# Shaping a minibinder against a Burkholderia GntR regulator

Our target is a GntR-family transcriptional regulator from Burkholderia. Its site brings together two loops, each carrying a phenylalanine, and the helix ends beside them.

Here is the target: MQAHIETMVGRASESRAPRLAQDWRPDFARIRGHVARAIADQIEEAIRAGVFRPGDRLPSQQAIADSLGFHPNTVHAAFREVARRGLIKGFAGRGTLVLDHSLS

And here is our starting minibinder, 77 residues long: SRTLRRLFRLFRRLARRERDPGVRREVIRRAERIYRLAERAGKSGEEFLEQLLDELEASGVNFSPEEIEALRRVAAQ

Backbone model:
Amino acid sequence: MQAHIETMVGRASESRAPRLAQDWRPDFARIRGHVARAIADQIEEAIRAGVFRPGDRLPSQQAIADSLGFHPNTVHAAFREVARRGLIKGFAGRGTLVLDHSLS
Amino acid sequence: SRTLRRLFRLFRRLARRERDPGVRREVIRRAERIYRLAERAGKSGEEFLEQLLDELEASGVNFSPEEIEALRRVAAQ
Repeated sequence: MQAHIETMVGRASESRAPRLAQDWRPDFARIRGHVARAIADQIEEAIRAGVFRPGDRLPSQQAIADSLGFHPNTVHAAFREVARRGLIKGFAGRGTLVLDHSLS
Repeated sequence: SRTLRRLFRLFRRLARRERDPGVRREVIRRAERIYRLAERAGKSGEEFLEQLLDELEASGVNFSPEEIEALRRVAAQ
């Protein structure tokens, strides 16, 4: 059981960025074109870069919307797109989690 | 920048016509946040306007074609 938990985390927690994954936010300066797609692309980039590991929880849609100033519907659309890409899934009572995506 | 400030002020003036006070306040608050971020990021007037139009669409607030054109003229300056 304990070994399973450590495998799900991936990288050691002390080797992650100085802030928790929950502190990650999209970079407004890099949003160009269709906003929801740009947000989705940045979430995927963060997942592939190891900011979020399988089993990690994304920041809430509301927290992201507040950070960027966009309507929550825009962020919801971005989350739907990342889910369509197979990278995340919503779980009742657990928020939105990163899936095991053994891809490069 | 002067273009971003003029765009935000024009957008805010148009948004004040929205009858629902909760929707009006929220749209203006979001536009102000987007404006501050756009200033820090050095966005062009056209980039900033596209983000404002996305906000309108997401909020369900409608501007007339003439109002949108006025915004586009300011954005191109």

Every structure here is predicted and every binding outcome is inferred from those models, with nothing measured.

The binder presents its second and third helices, and the loop between them, to the target's Phe28 and the stretch from Ser67 to His71. A script chooses mutations in the binder, and we compare each variant with the best design so far, the incumbent.

## 1. Glu67Gln

We begin in helix 4, where the binder's Glu67 has no lasting contact with the target. What Glu67Gln produces is weaker predicted binding. The variant cannot be placed reliably on the target, and the contacts do not explain why.

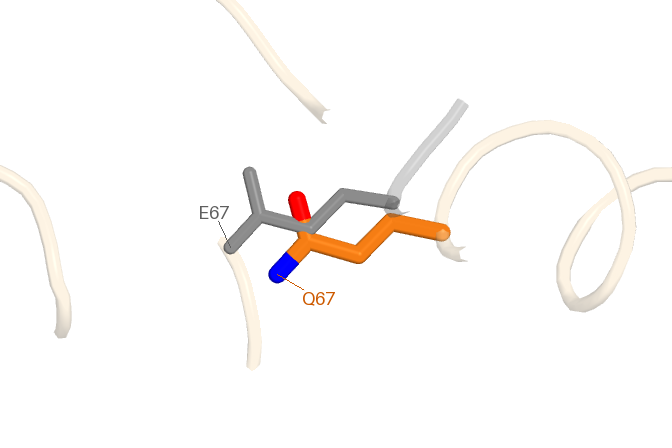
Glu67Gln, with the old side chain gray and the new one orange; target residues, blue in these close-ups, are too distant to appear. The close-ups each come from a single predicted structure, whose polar contacts are dashed; only those that persist from model to model count as bonds in the text.

## 2. Lys43Phe + Asp54Glu

The binder's loop residue Lys43 rests on target Phe28 and hydrogen-bonds to the backbone of Phe28 and Ile31, while Asp54 grazes target Val35. If you make Lys43Phe + Asp54Glu, predicted binding goes down. No dependable pose emerges. A phenyl ring cannot supply lysine's hydrogen bonds, though either mutation could be responsible.

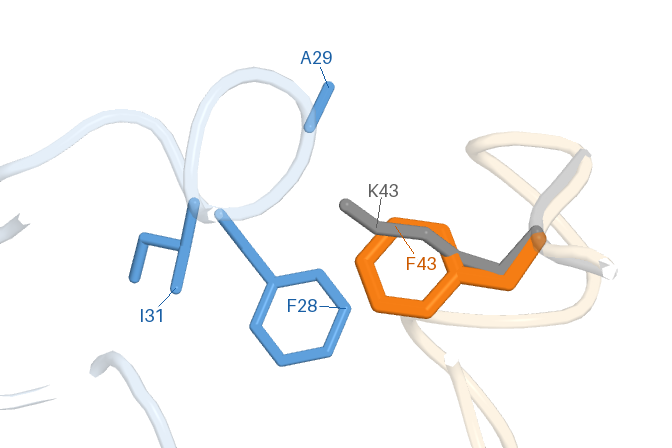
Lys43Phe, overlaid on the earlier pose, with target Phe28, Ala29 and Ile31.

## 3. Ile34Lys + Glu47Lys

Ile34, in helix 2, lies against target Phe28, Gly69 and Phe70, and Glu47, in helix 3, brushes target Arg32. Ile34Lys + Glu47Lys is predicted to make the design bind worse. Its placement is uncertain, plausibly because a charged amine is costly to bury between aromatic rings.

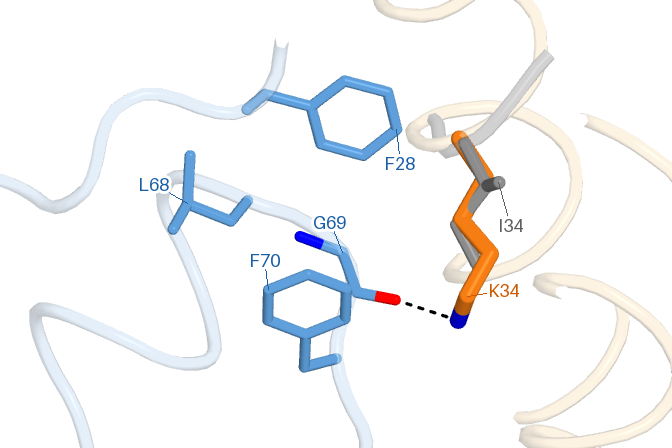
Ile34Lys beside target Phe28, Leu68, Gly69 and Phe70.

## 4. Ile34Gly + Leu37Phe

Now we change the same isoleucine along with Leu37, which sits a turn further on, against target Phe28 and Leu68. The Ile34Gly + Leu37Phe variant is expected to bind more weakly than the incumbent. It finds no clear pose. Glycine removes a hydrophobic side chain and tends to loosen helices, and a larger neighbor may not compensate.

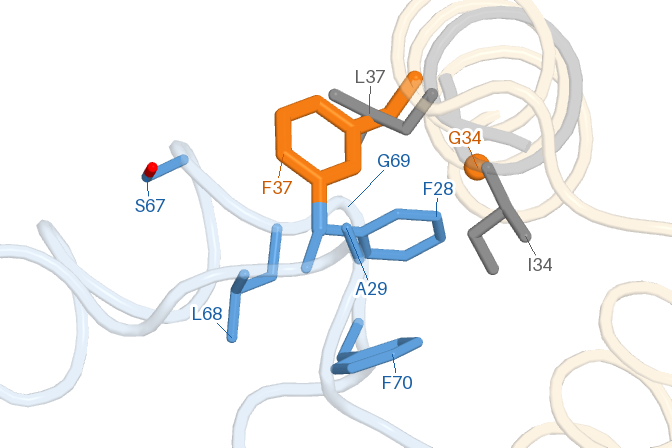
Ile34Gly + Leu37Phe with target Phe28, Ala29 and Ser67 through Phe70.

## 5. Leu37Val + Lys43Tyr

Leu37 and Lys43 both touch target Phe28, and the lysine also bonds to that loop's backbone. What Leu37Val + Lys43Tyr produces is a drop in modelled binding. We have no trustworthy new contacts, but valine's shorter reach or tyrosine's bulk could disturb the fit.

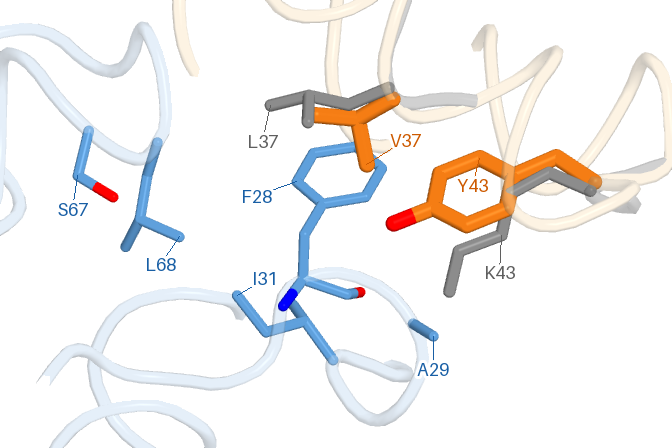
Leu37Val + Lys43Tyr, overlaid on the earlier pose, near target Phe28, Ile31 and Leu68.

## 6. Ala38Ile

Ala38, in helix 2, only just reaches target Phe28. If you make Ala38Ile, computed binding falls. The complex is poorly defined, and since this mutation stands alone, we can suspect that a large branched side chain fits badly here.

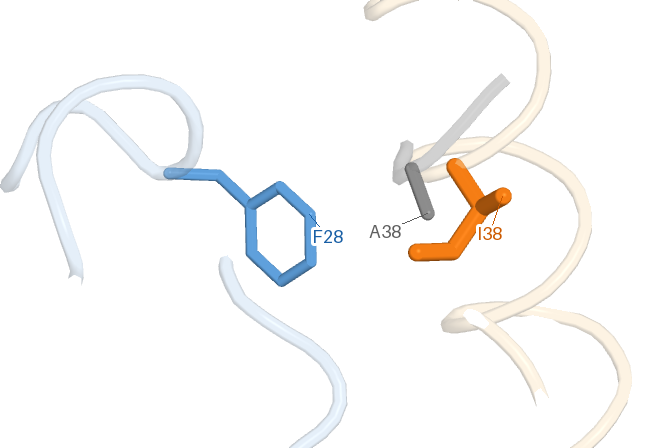
Ala38Ile next to target Phe28.

## 7. Ala58Thr

Over in helix 3, Ala58 leans on target His71. Ala58Thr makes the design a poorer binder in the prediction, with no settled pose. Threonine suits helices less well than alanine does, which may matter in this particular background.

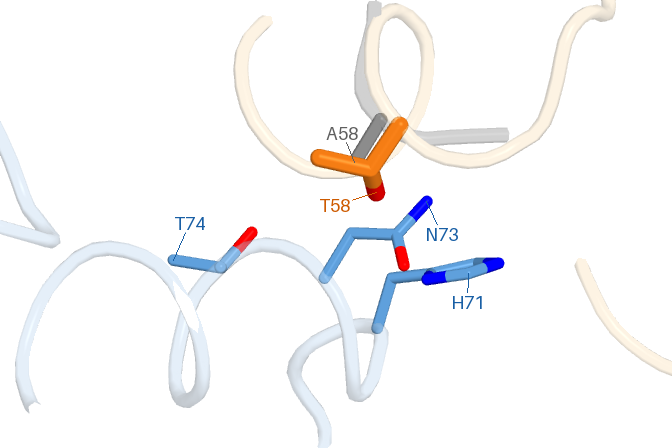
Ala58Thr, overlaid on the earlier pose, with target His71, Asn73 and Thr74.

## 8. Arg30Pro + Ala58Val

The binder's Arg30 lies along target Gly69 and His71, and Ala58 meets the same histidine. The Arg30Pro + Ala58Val variant is expected to bind less well than the incumbent. No reliable arrangement appears. Proline lacks the backbone NH that a helix uses, so it is a natural suspect, although valine may contribute.

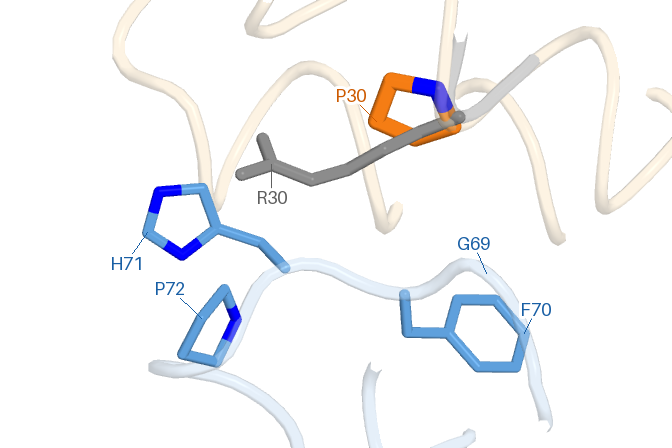
Arg30Pro, overlaid on the earlier pose, with target Gly69 through Pro72.

## 9. Arg33Lys + Leu37Asn

In helix 2, Arg33 touches target Gly69 and hydrogen-bonds to the backbone of Ser67, while Leu37 contacts target Phe28 and Leu68. What Arg33Lys + Leu37Asn produces is far tighter predicted binding, and this becomes our incumbent.

Lys33 rests on target Ser67 and Gly69. Asn37 still touches target Phe28 and now hydrogen-bonds to the backbone of Ser67 and Leu68. Elsewhere, binder Arg29 gains a salt bridge to target Asp66, Gln51 bonds to the backbone of target Ile31, and Lys43 loses its bond to target Phe28. The end of a helix exposes backbone carbonyls, so asparagine's amide plausibly suits this spot, but the credit belongs to the pair.

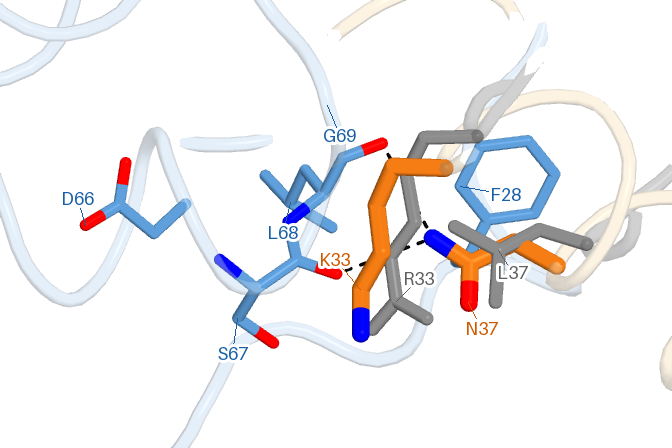
Arg33Lys + Leu37Asn with target Phe28 and Asp66 through Gly69.

## 10. Lys43Leu + Glu55Trp

Lys43 now bonds to the backbone of target Ala29 and Ile31. Glu55, in helix 3, touches target Phe70 and hydrogen-bonds to Thr74 and the His71 backbone. If you make Lys43Leu + Glu55Trp, predicted binding drops sharply. The pose becomes uncertain, probably because these hydrophobic replacements cannot reproduce the polar anchors.

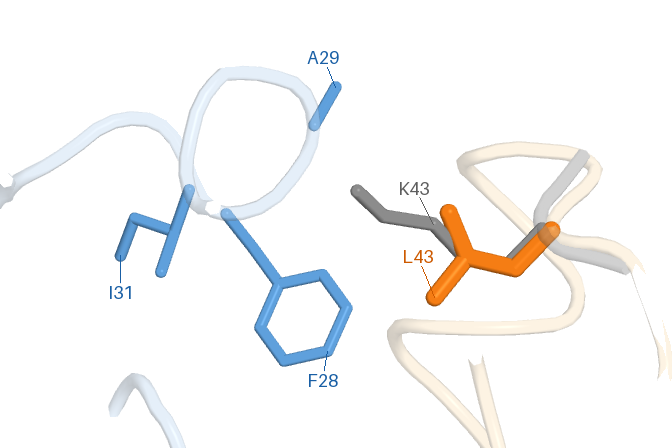
Lys43Leu, overlaid on the earlier pose, with target Phe28, Ala29 and Ile31.

## 11. Arg29Gly + Ala58Lys

Arg29, in helix 2, pairs with target Asp66, and Ala58 sits against target His71. Arg29Gly + Ala58Lys makes modelled binding far worse, leaving no convincing pose. Glycine gives up the salt bridge and may soften the helix, while lysine may crowd the histidine. We cannot separate these effects.

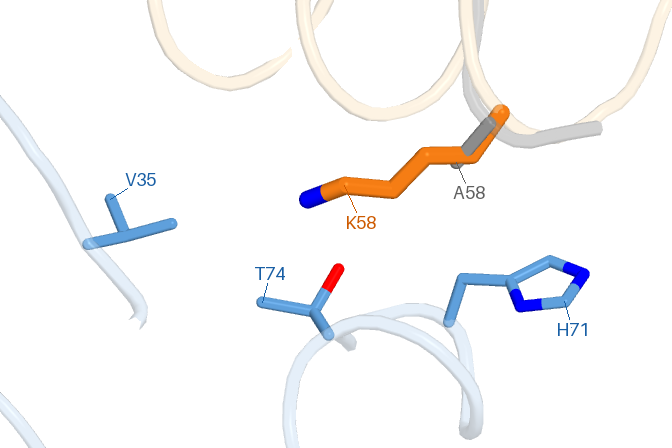
Ala58Lys, overlaid on the earlier pose, with target Val35, His71 and Thr74.

## 12. Arg30Met + Asn37Ser

Arg30 covers target Gly69 and His71, and Asn37 holds the backbone of target Ser67 and Leu68. The Arg30Met + Asn37Ser variant is expected to bind much more weakly than the incumbent. Its position on the target is unresolved. Serine may be too short to replace the amide's bonds, and losing arginine may add to the cost.

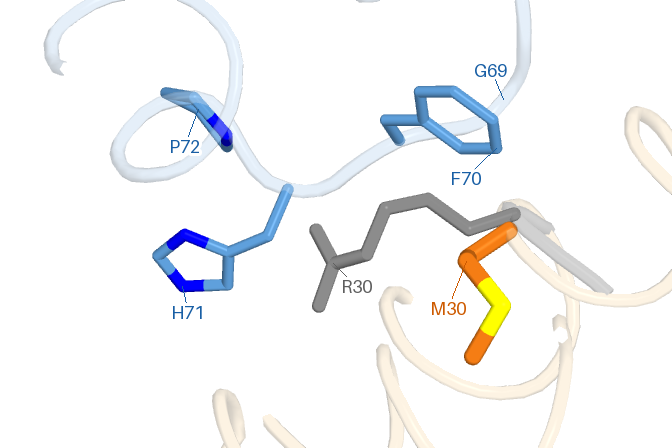
Arg30Met, overlaid on the earlier pose, with target Gly69 through Pro72.

## 13. Lys33Thr + Asn37Tyr

The binder's Lys33 and Asn37 together meet the target from Ser67 to Gly69. What Lys33Thr + Asn37Tyr produces is far weaker computed binding. No clear interface remains. Threonine may fall short of the target, and tyrosine's rigid ring may hold its hydroxyl away from the backbone that asparagine reaches.

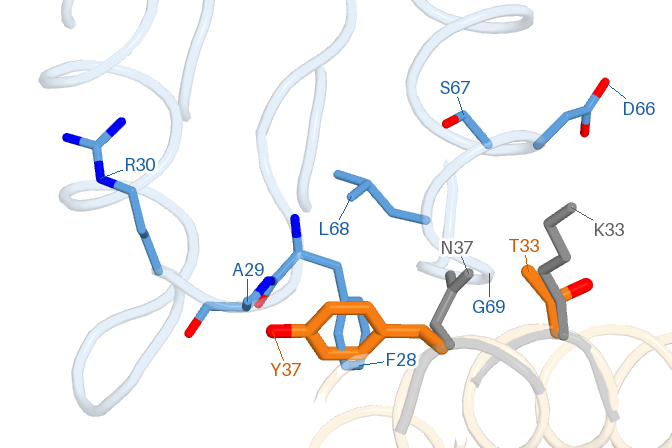
Lys33Thr + Asn37Tyr, overlaid on the earlier pose, near target Phe28 and Asp66 through Gly69.

## 14. Glu55Asp

Glu55, as we have seen, reaches target Phe70, Thr74 and the His71 backbone. If you make Glu55Asp, predicted binding goes up, and we carry the mutation forward.

Asp55 keeps only the backbone bond to target His71. Binder Gln51 now meets target Phe70, and Asp54 settles against target Val35, while the Arg29 salt bridge disappears. Perhaps the shorter acid lets helix 3 sit closer. Notice that a design can shed polar contacts and still improve.

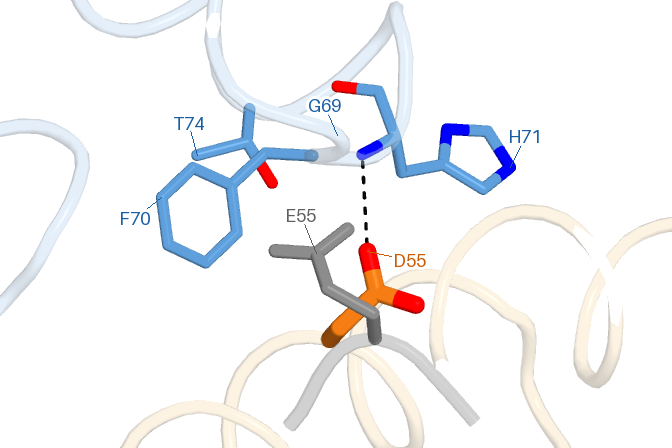
Glu55Asp with target Gly69, Phe70, His71 and Thr74.

## 15. Lys43His

Lys43 touches target Phe28 and Ala29 and bonds to the Ala29 and Ile31 backbone, but it also lies near the positive charge of target Arg32. Lys43His leaves predicted binding about the same, so lysine stays.

His43 keeps the packing and the bond to target Ala29, and binder Glu47 gains contact with target Arg32. Reduced repulsion may offset the lost bond to Ile31.

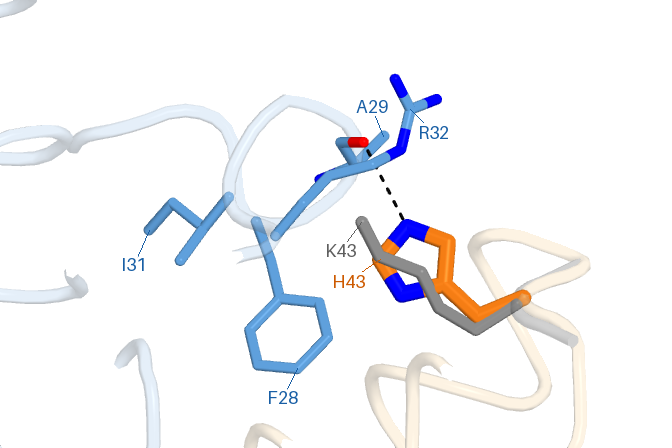
Lys43His with target Phe28, Ala29, Ile31 and Arg32.

## 16. Gln51Leu + Glu66Ala

Gln51, in helix 3, touches target Phe28 and Phe70 and bonds to the Ile31 backbone. The binder's Glu66, in helix 4, makes no persistent contact. The Gln51Leu + Glu66Ala variant is expected to bind more strongly than the incumbent, and it takes over.

Leu51 nestles among target Phe28, Ile31 and Phe70, while Ala66 stays out of the interface. Matching a greasy patch with a greasy side chain is the likelier explanation, though neither mutation is tested alone.

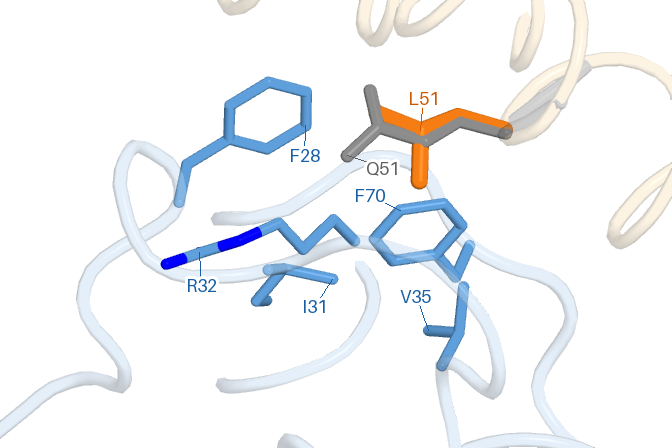
Gln51Leu with target Phe28, Ile31, Arg32, Val35 and Phe70.

## 17. Asn37Arg + Ala58Thr

Asn37 touches target Phe28 and bonds to the Ser67 and Leu68 backbone, and Ala58 meets target His71. What Asn37Arg + Ala58Thr produces is essentially unaltered predicted binding, so the incumbent stays.

Arg37 lies on target Phe28 and Leu68 and bonds to the Asp66 and Ser67 backbone. Thr58 adds a bond to target Thr74. However, binder Arg30 and Ile34 lose target Gly69, and Lys33 loses target Ser67, so gains and losses may cancel. Ala58Thr alone sets the starting design back, which suggests that its effect depends on context.

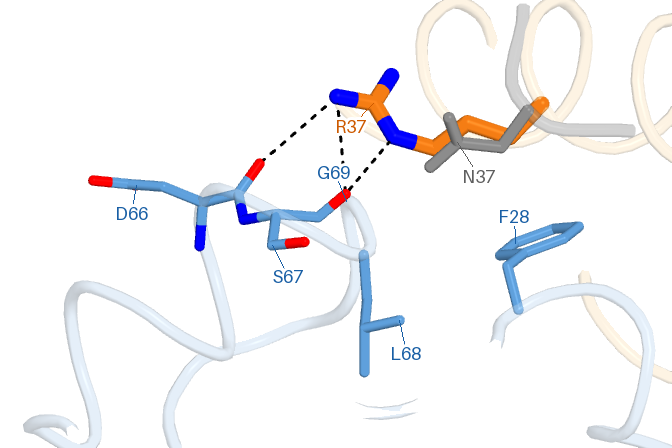
Asn37Arg with target Phe28 and Asp66 through Gly69.

## 18. Ile34Trp

The binder's Ile34 sits among target Phe28, Gly69 and Phe70. If you make Ile34Trp, computed binding falls steeply. No credible pose survives, presumably because tryptophan, although hydrophobic, is too large for this space.

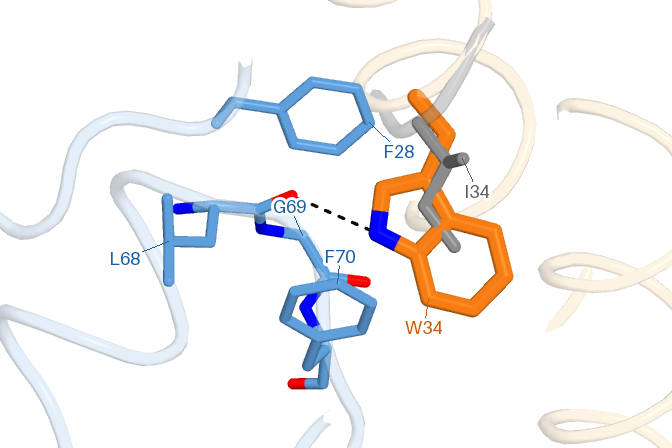
Ile34Trp with target Phe28, Leu68, Gly69 and Phe70.

## What this target wants

The best design is variant 16, carrying Arg33Lys + Leu37Asn + Gln51Leu + Glu55Asp + Glu66Ala. It is predicted to bind far better than the start, with a confidently modelled interface.

Its sequence is: SRTLRRLFRLFRRLARRERDPGVRREVIRRAEKIYRNAERAGKSGEEFLELLLDDLEASGVNFSPAEIEALRRVAAQ

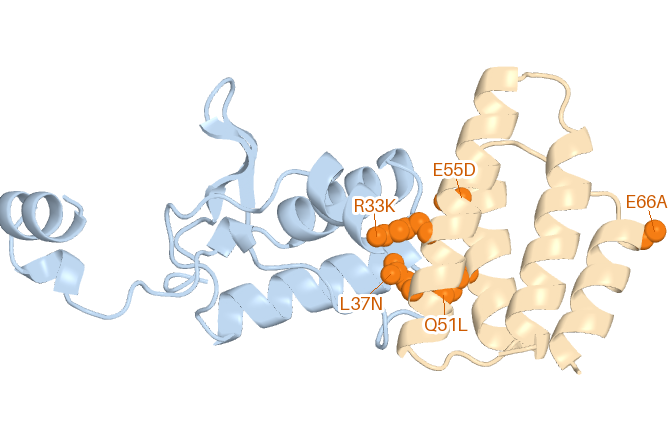
The final complex, with the target pale blue, the binder pale orange and side chains that differ from the start as orange spheres.

The predictions favor medium-sized aliphatic side chains at the center, with binder Ile34 and Leu51 against target Phe28 and Phe70. Around them, they favor polar groups that reach the target's backbone: Asn37 to Ser67 and Leu68, Lys43 to Ala29 and Ile31, and the short Asp55 to His71. Histidine serves about equally at binder position 43, as does arginine at 37 when paired with Thr58. The binder's Arg30, Lys33 and Asp54 complete the rim, with small alanines at 38, 41 and 58. A salt bridge to target Asp66 appears dispensable.

The predictions disfavor extra bulk at binder positions 34 and 38. With less certainty, because those mutations come in pairs, they also argue against charge at 34, glycine or proline in helix 2, and replacing the polar anchors with side chains that cannot bond to the target's backbone.